Q: What surface of the target does this binder cover? The target is the ribonuclease VapC from Actinomycetota, possibly one domain of it, and the binder is a three-helix minibinder of 75 residues.

Target sequence: MDSTPAANRGARHDRARERQASDCRRSCRGPRRVTTYVDSSALIKLYVREADSADAAEILNADPVLVTSWLTHVEVRRNLARLLEGVTLRRAQEVFEHDLDCMAMVNPDERMWRAAADIAEHLGVRTLDAVHLGTAQHLRIPSLTFCTFDLRQGQAARQLGMHVLGC

Starting binder: MSRRRRRRRRRRRRILSALARRLAAFRELIAEADPESRRILEELIERLEEIYDSYLENGGDPFSEREEFLEELEA

Modelled complex:
């Protein structure tokens, strides 16, 4: 996967940014500007058929501005390899890698790792689930939505004050 | 084929609009962010700008391969 060219991004984005802000102030009808953090349990459903895959697709396709962790890359690749084989596995991997080119990937920083440790200790979720929660918590984005299909992780996210989709 | 092309163009326009709105929202957040949160927001903004530019340059629908894959699974 080659990196995206670094053409004159700044110049084009500066002009678009200025006009977009002005227009939004005049006529805002939509819901609040919500960012969705996607846990691996939700994302995997797009590449392996499960009973709730249609629900996952509806949620994730409705918000094209998705954020997740590089931990998700590892988790989905592992689970695809466990659940699929042969041509199907290779196709799922190709589609997954292509989808990541349209997402924002975060590397957890020290604050996020420390938050994950506190969450795992006090809310009783699995280690990797806690890393996703700690990462989402310390993005510090108002009205962040946490998307998971894991009931315990969803309960923990609500206890941390996040809006939850998926469960 | 023409229906698939129209669907892809409509989805692309929606994505570009959503990205522009999200970029504006993130830029507003930066003004009040502490240094560590600012760094994260700057990385997110840069990534979203790259995604936005990719949609402008390529003209494609990023979900088309997944839709084909899922249809193959249902068949």
């Amino acid at each position: 996967m080659d990196s995206t060219p670094a053409a004159n991004r700044g110049a084009r984005h500066d002009r678009a940014r200025e006009r977009q802000a002005s227009d939004c102030r005049r006529s805002c009808r939509g819901p609040r500007r919500v960012t969705t953090y996607v846990d691996s349990s939700a994302l995997i459903k797009l590449y392996v058929r499960e009973a709730d895959s249609a629900d996952a697709a509806e949620i994730l396709n409705a918000d094209p501005v998705l954020v997740t962790s590089w931990l998700t890359h590892v988790e989905v690749r592992r689970n695809l390899a466990r659940l699929l084989e042969g041509v199907t596995l290779r196709r799922a991997q190709e589609v997954f890698e292509h989808d990541l080119d349209c997402m924002a990937m975060v590397n957890p920083d020290e604050r996020m790792w420390r938050a994950a440790a506190d969450i795992a200790e006090h809310l009783g979720v699995r280690t990797l689930d806690a890393v996703h929660l700690g990462t989402a918590q310390h993005l510090r984005i108002p009205s962040l939505t946490f998307c998971t299909f894991d009931l315990r992780q969803g309960q923990a996210a609500r206890q941390l004050g996040m809006h939850v989709l998926g469960c | 084929m023409s229906r698939r092309r129209r669907r892809r163009r409509r989805r692309r326009r929606r994505i570009l609009s959503a990205l522009a709105r999200r970029l504006a929202a993130f830029r507003e957040l930066i003004a009040e962010a502490d240094p560590e949160s600012r760094r994260i927001l700057e990385e997110l903004i840069e990534r979203l700008e790259e995604i936005y530019d990719s949609y402008l340059e390529n003209g494609g629908d990023p979900f088309s391969e997944r839709e084909e894959f899922l249809e193959e699974l249902e068949a």

A: It covers a broad face of helices, strands and loops, where nonpolar target residues such as Y47, P64, V65 and V95 lie among charged ones such as D63, D99 and R111. All structures and outcomes here are computed, and no experiment backs them.

Q: The starting design is the first parent, meaning the best design so far. What happens with R to L at position 11, A to F at position 18 and E to D at position 46?

A: In the binder's first helix, R11 grazes target N61 and A18 rests on target P64, while E46 in the second has no lasting contact. The variant ranks worse and cannot be placed reliably. Phenylalanine may crowd P64, but the swaps cannot be separated.

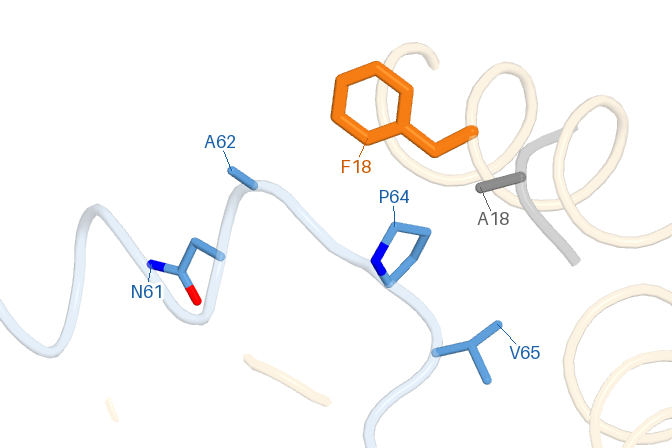
A to F at position 18, with the old side chain gray, the new one orange and target N61, P64 and V65 blue. The close-ups each come from a single predicted structure, whose polar contacts are dashed; the text follows the consensus of the predictions, so the two can differ.

Q: What about I to M at position 15, L to E at position 19 and R to P at position 27?

A: Along the first helix, I15 touches target P64, L19 touches target V65, and R27 has no steady partner. This step comes out far behind in the prediction, with no dependable pose. Charge against valine and proline within a helix are both plausible causes.

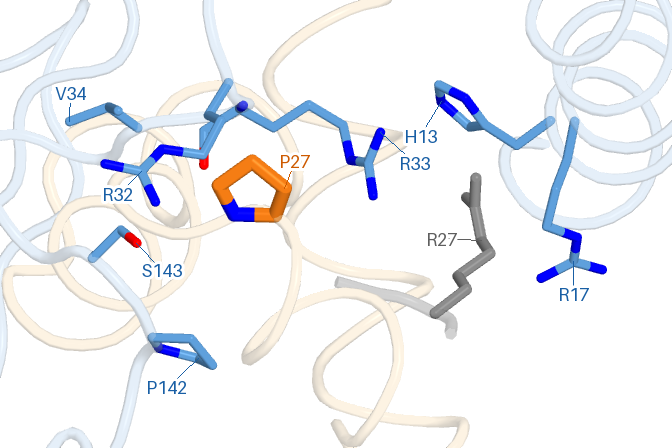
R to P at position 27, overlaid on the parent's pose near target V34 and P142.

Q: And F to L at position 69?

A: F69, in the third helix, nestles against target Y47, R91, A92 and V95. The ranking hardly moves, so the parent stays. Leucine reaches the same residues, although binder R66 loses target V95. An aromatic ring seems unnecessary here.

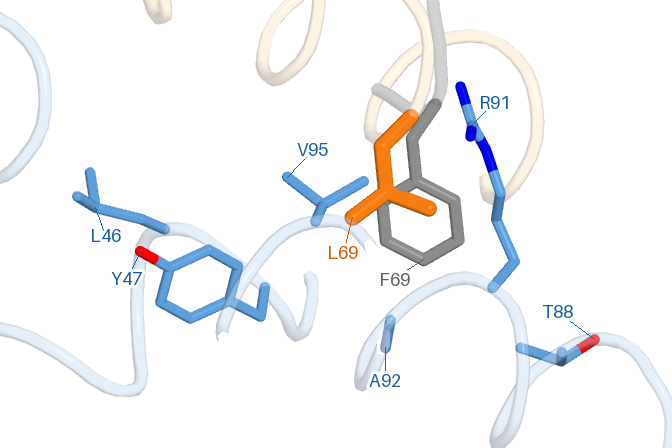
F to L at position 69, among target Y47, R91, A92 and V95.

Q: How about A to G at position 18, R to Q at position 66 and F to W at position 69?

A: A18 meets target P64, and F69 the patch around target Y47. R66, in the third helix, lies along target L46, Y47, V95 and D99, with a hydrogen bond to N61 and a salt bridge to D99. The variant underperforms in silico, and its placement is uncertain. Losing the charge could explain this, as could flexible glycine or bulky tryptophan.

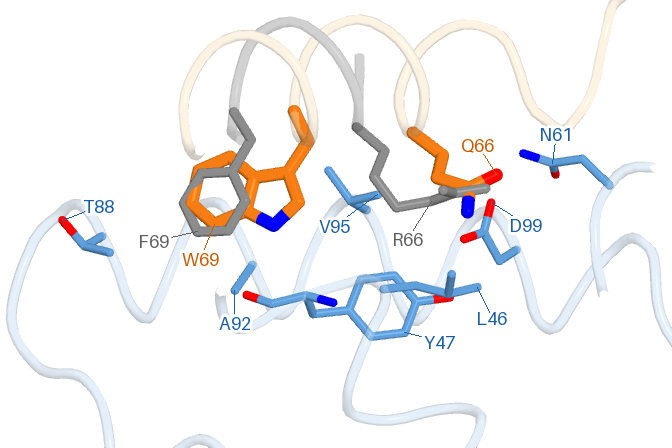
F to W at position 69 and R to Q at position 66, near target Y47, V95 and D99.

Q: What does R to K at position 22 do?

A: From the first helix, R22 hydrogen-bonds to target T35 and the backbone of V34 and V65, leans on V65 and pairs with D63. The modelled interaction gets stronger, making this the parent. Lysine keeps the backbone bonds and salt bridge but drops the rest. Its compact charged tip may fit better, though no added contact explains the gain.

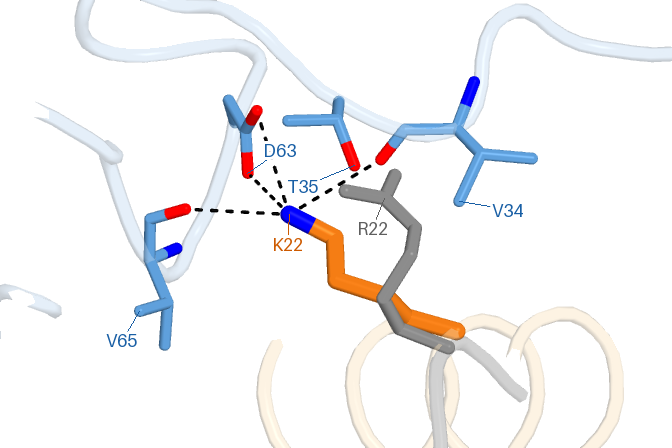
R to K at position 22, beside target V34, T35, D63 and V65.

Q: What of S to G at position 37, R to L at position 47 and F to Y at position 69?

A: In the second helix, S37 skims target R111 and R140, while R47 touches target A104 and hydrogen-bonds to the backbone of L100, D101 and M103. F69 occupies its patch by target Y47. This ranks far worse, without a trustworthy pose. Leucine cannot make those side-chain bonds, a likely but unisolated cause.

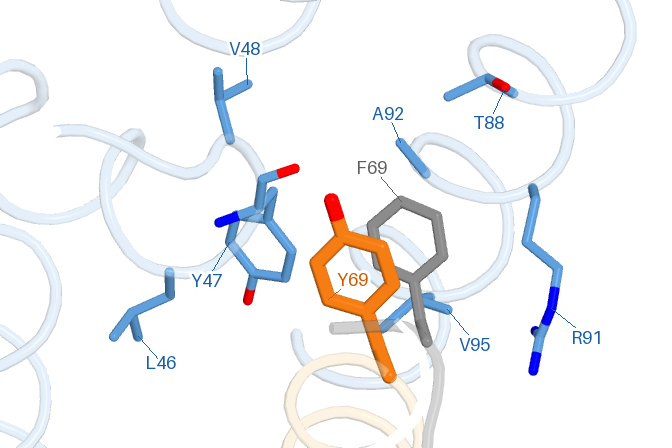
F to Y at position 69, overlaid on the parent's pose near target Y47, R91 and V95.

Q: And L to E at position 44, R to N at position 47 and P to L at position 62?

A: L44 lightly meets target A104, V106, L139 and I141, R47 holds the target backbone, and loop residue P62 rests on target C102. The swaps are predicted to destabilize the complex greatly, and no clear pose emerges. Glutamate may suit that nonpolar patch poorly, and asparagine may lack arginine's reach.

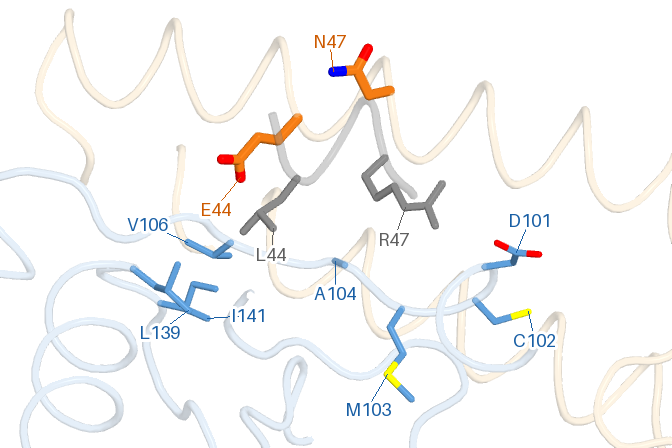
R to N at position 47 and L to E at position 44, overlaid on the parent's pose near target D101, A104 and V106.

Q: What comes of A to Q at position 25?

A: A25, in the first helix, only brushes target V34. The prediction is about level, and the parent stays. Glutamine settles against V34, apparently adding little.

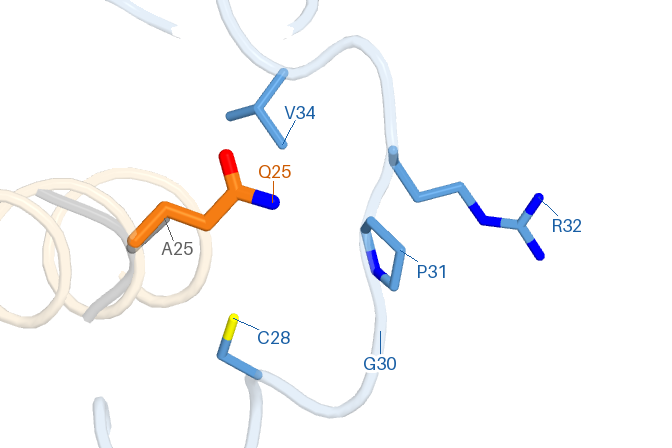
A to Q at position 25 near target V34, with the old binder overlaid on the new pose.

Q: How about L to W at position 48, I to Y at position 51 and R to I at position 66?

A: From the second helix, L48 touches target V65 and I51 touches target V65 and C102. R66 bonds to target N61 and D99. The variant underperforms badly in silico and has no reliable placement. Large rings may overcrowd the interface, and isoleucine cannot form a salt bridge.

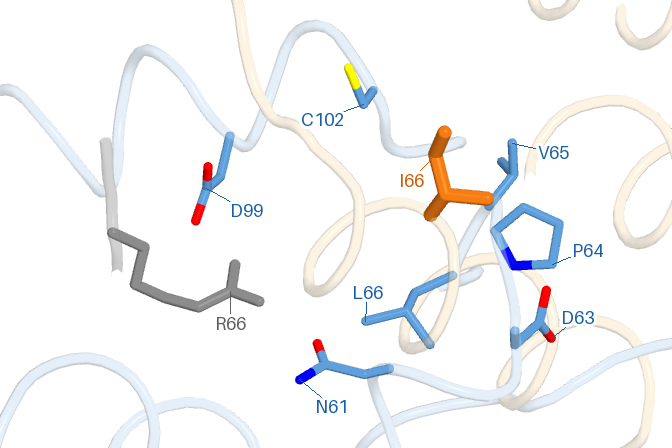
R to I at position 66, overlaid on the parent's pose near target N61, D99 and C102.

Q: What about S to Y at position 37, E to Q at position 65 and R to K at position 66?

A: S37 grazes target R111 and R140, E65 lies against target H98, and R66 links target N61 and D99. This comes out far behind in the prediction, its pose unresolved. Lysine keeps the charge, so arginine's shape may matter, though the other swaps could contribute.

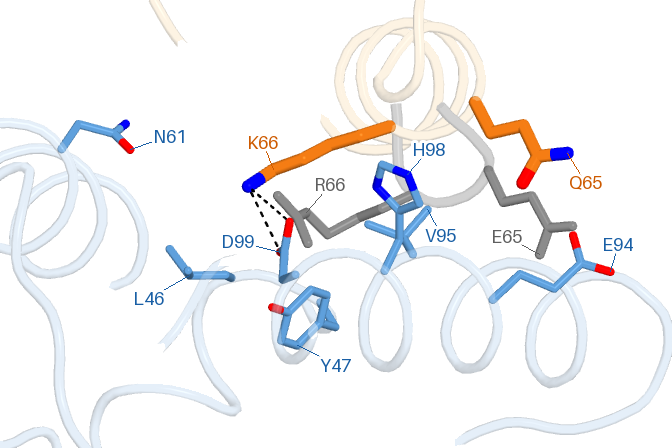
R to K at position 66 and E to Q at position 65, near target N61, H98 and D99.

Q: And E to Q at position 36?

A: E36, early in the second helix, rests on target R111 and forms a salt bridge with it. The variant ranks about the same and is not kept. Glutamine still touches R111 and hydrogen-bonds to it and target D109, perhaps an even trade.

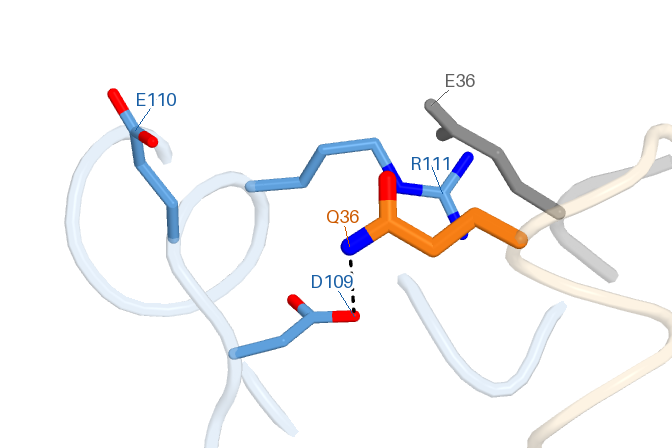
E to Q at position 36, beside target D109 and R111.

Q: What follows from S to Y at position 37, F to N at position 63 and E to Q at position 65?

A: S37 skims target R111 and R140, loop residue F63 brushes target P64, and E65 touches target H98. The modelled interaction gets weaker. Tyrosine lies against both arginines and hydrogen-bonds to R140, glutamine keeps H98, and asparagine finds no steady partner. The contacts leave the decline unexplained, though losing phenylalanine may matter.

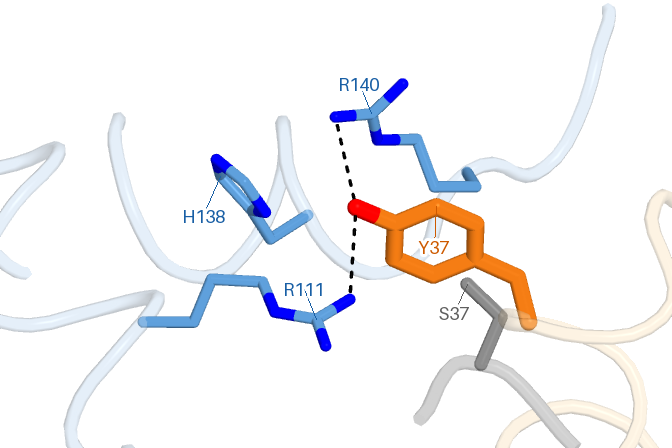
S to Y at position 37, near target R111, H138 and R140.

Q: How about A to Q at position 25, L to Q at position 56 and E to M at position 65?

A: A25 grazes target V34, L56 has no regular contact, and E65 meets target H98. This step comes out ahead in the prediction and becomes the parent. Neither glutamine holds a target contact, while methionine spans target V95 and H98. Added nonpolar packing is a plausible reason, but no variant isolates it.

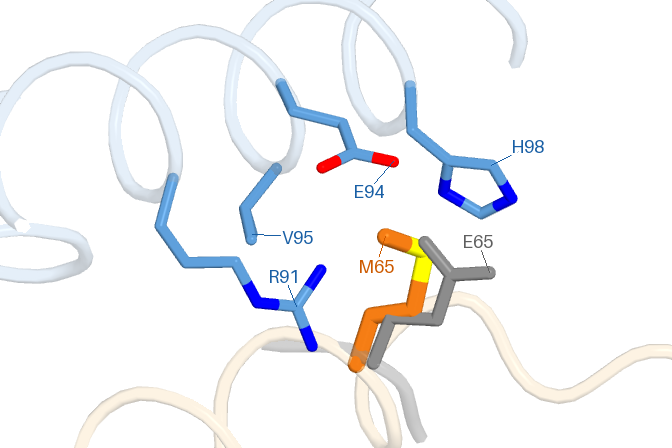
E to M at position 65, beside target E94, V95 and H98.

Q: What does D to S at position 34 do?

A: D34, in the loop after the first helix, just reaches target R111. The variant ranks worse. Serine has no lasting contact, suggesting that the negative charge helps even at a distance, or that aspartate shapes the loop.

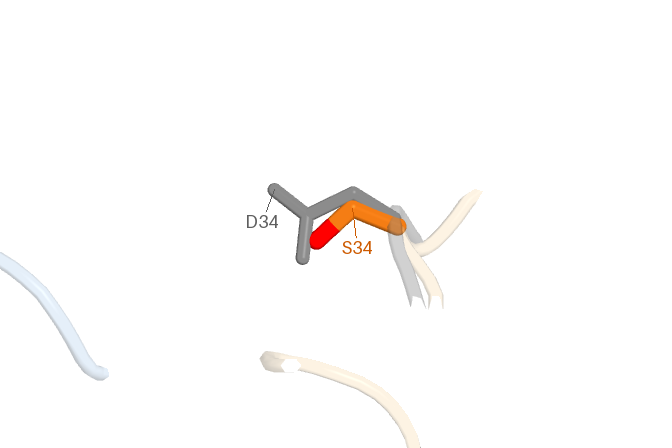
D to S at position 34, with the old binder overlaid on the new pose and no target residue near enough to draw.

Q: And S to T at position 37, Y to F at position 55 and L to R at position 70?

A: S37 brushes target R111 and R140, Y55 has no steady partner, and L70 in the third helix skims target L46 and Y47. The swaps are predicted to stabilize the complex, and all carry forward. T37 hydrogen-bonds to R111 and rests on R140, while R70 bonds to the target backbone at K45 and L46. Binder Q25 also gains a bond to target T35, and binder F63 settles on target P64. The added hydrogen bonds may help jointly.

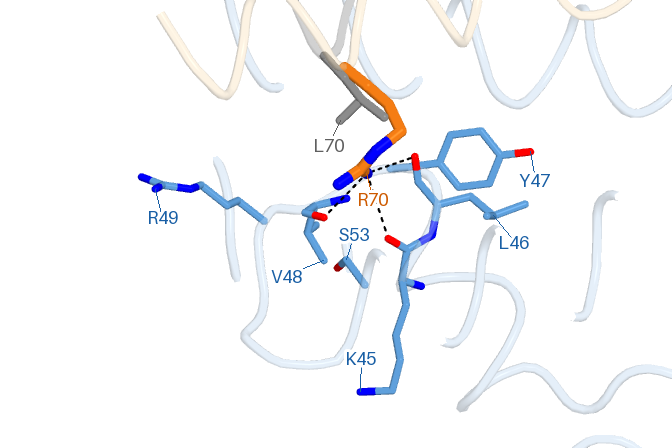
L to R at position 70, near target K45, L46 and Y47.

Q: What of D to Y at position 34, I to K at position 40 and R to F at position 66?

A: D34 now forms a salt bridge with target R111, I40 touches target M112, and R66 retains its network around target D99. The variant ranks far worse, with no convincing pose. Removing those charge pairs and putting lysine against methionine could each hurt.

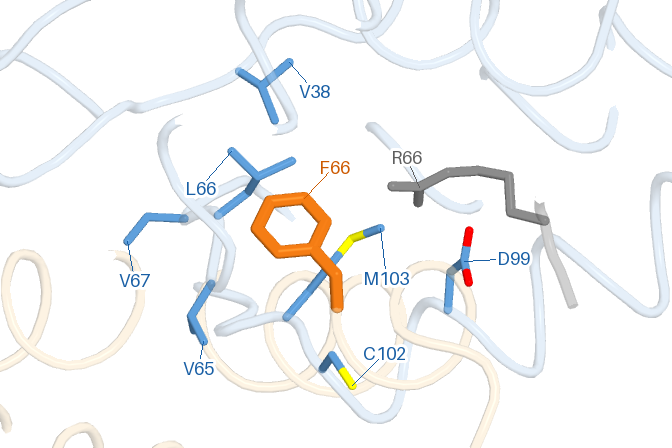
R to F at position 66, overlaid on the parent's pose near target V65, D99 and C102.

Q: What about D to E at position 34, I to F at position 40 and R to K at position 47?

A: D34 pairs with target R111, I40 meets target M112, and R47 bonds to the target backbone at L100, D101 and M103. This underperforms in silico. E34 only grazes target R140, and F40 shifts to target V106 and L139. K47 touches M103 but bonds only to D101. Binder K22 and Q25 also lose their bonds to target V65 and T35. Keeping the charges apparently does not preserve the geometry.

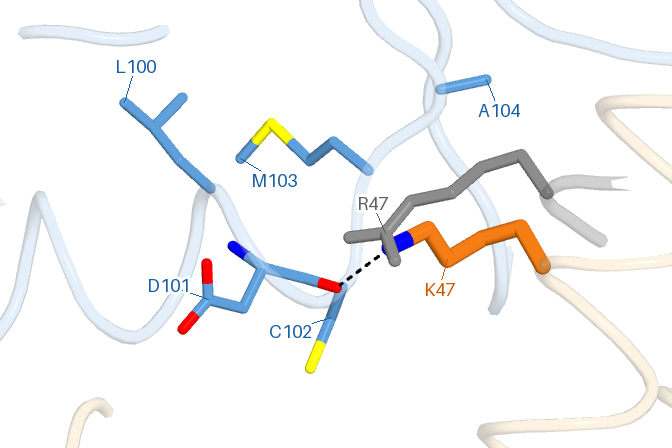
R to K at position 47, beside target L100, D101 and M103.

Q: And I to V at position 15, L to A at position 19 and S to R at position 54?

A: I15 rests on target P64, L19 rests on target V65, and S54 has no steady contact. The variant outperforms in silico and becomes the parent. V15 reaches target P64 and C102, A19 only brushes V65, and R54 lies against target D101. Binder R14, A18 and K22 gain packing on target P64, V65 and V34 respectively, while binder R47 loses its D101 bond and binder L48 and I51 leave V65. Smaller side chains may let the first helix settle closer, though arginine could also contribute.

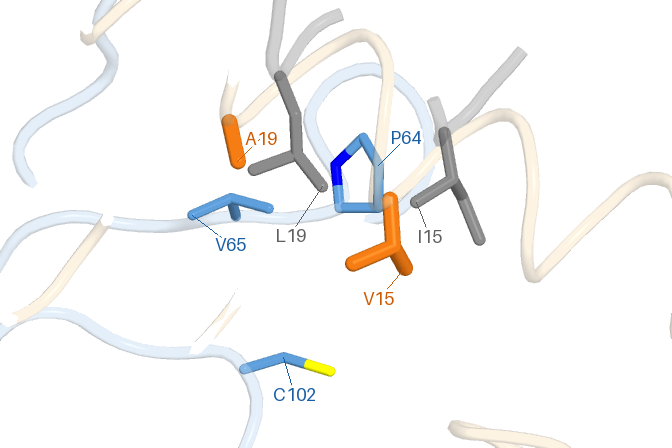
I to V at position 15 and L to A at position 19, near target P64, V65 and C102.

Q: Which design is best overall?

A: This latest parent, which ranks far better than the start and has a confidently predicted interface. It carries V15, A19, K22, Q25, T37, R54, F55, Q56, M65 and R70.

Final binder: MSRRRRRRRRRRRRVLSAAARKLAQFRELIAEADPETRRILEELIERLEEIYDRFQENGGDPFSMREEFREELEA

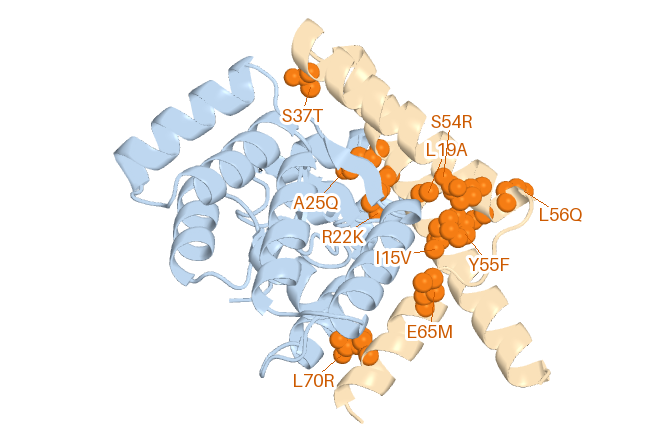
The final complex, with the target pale blue, the binder pale orange and side chains that differ from the start as orange spheres.

Q: What does this target want from a binder?

A: The predictions favor well-placed positive side chains: lysine at position 22 for target D63 and nearby backbone, arginine at 47 for the target backbone at L100 and M103, and arginine at 66 for target N61 and D99. Every step replacing either arginine falls behind, even with lysine, though always alongside other swaps. An acid appears useful at position 34, where aspartate faces target R111.

Around these, the models favor modest nonpolar residues at 15, 18 and 19 by target P64 and V65, and phenylalanine or leucine at 69 by target Y47 and V95. Threonine at 37, methionine at 65 and arginines at 54 and 70 belong to favored combinations, without individual proof. The disfavored combinations suggest avoiding proline within the first helix, charges at the nonpolar positions 19, 40 and 44, and large rings at 18, 48 and 51.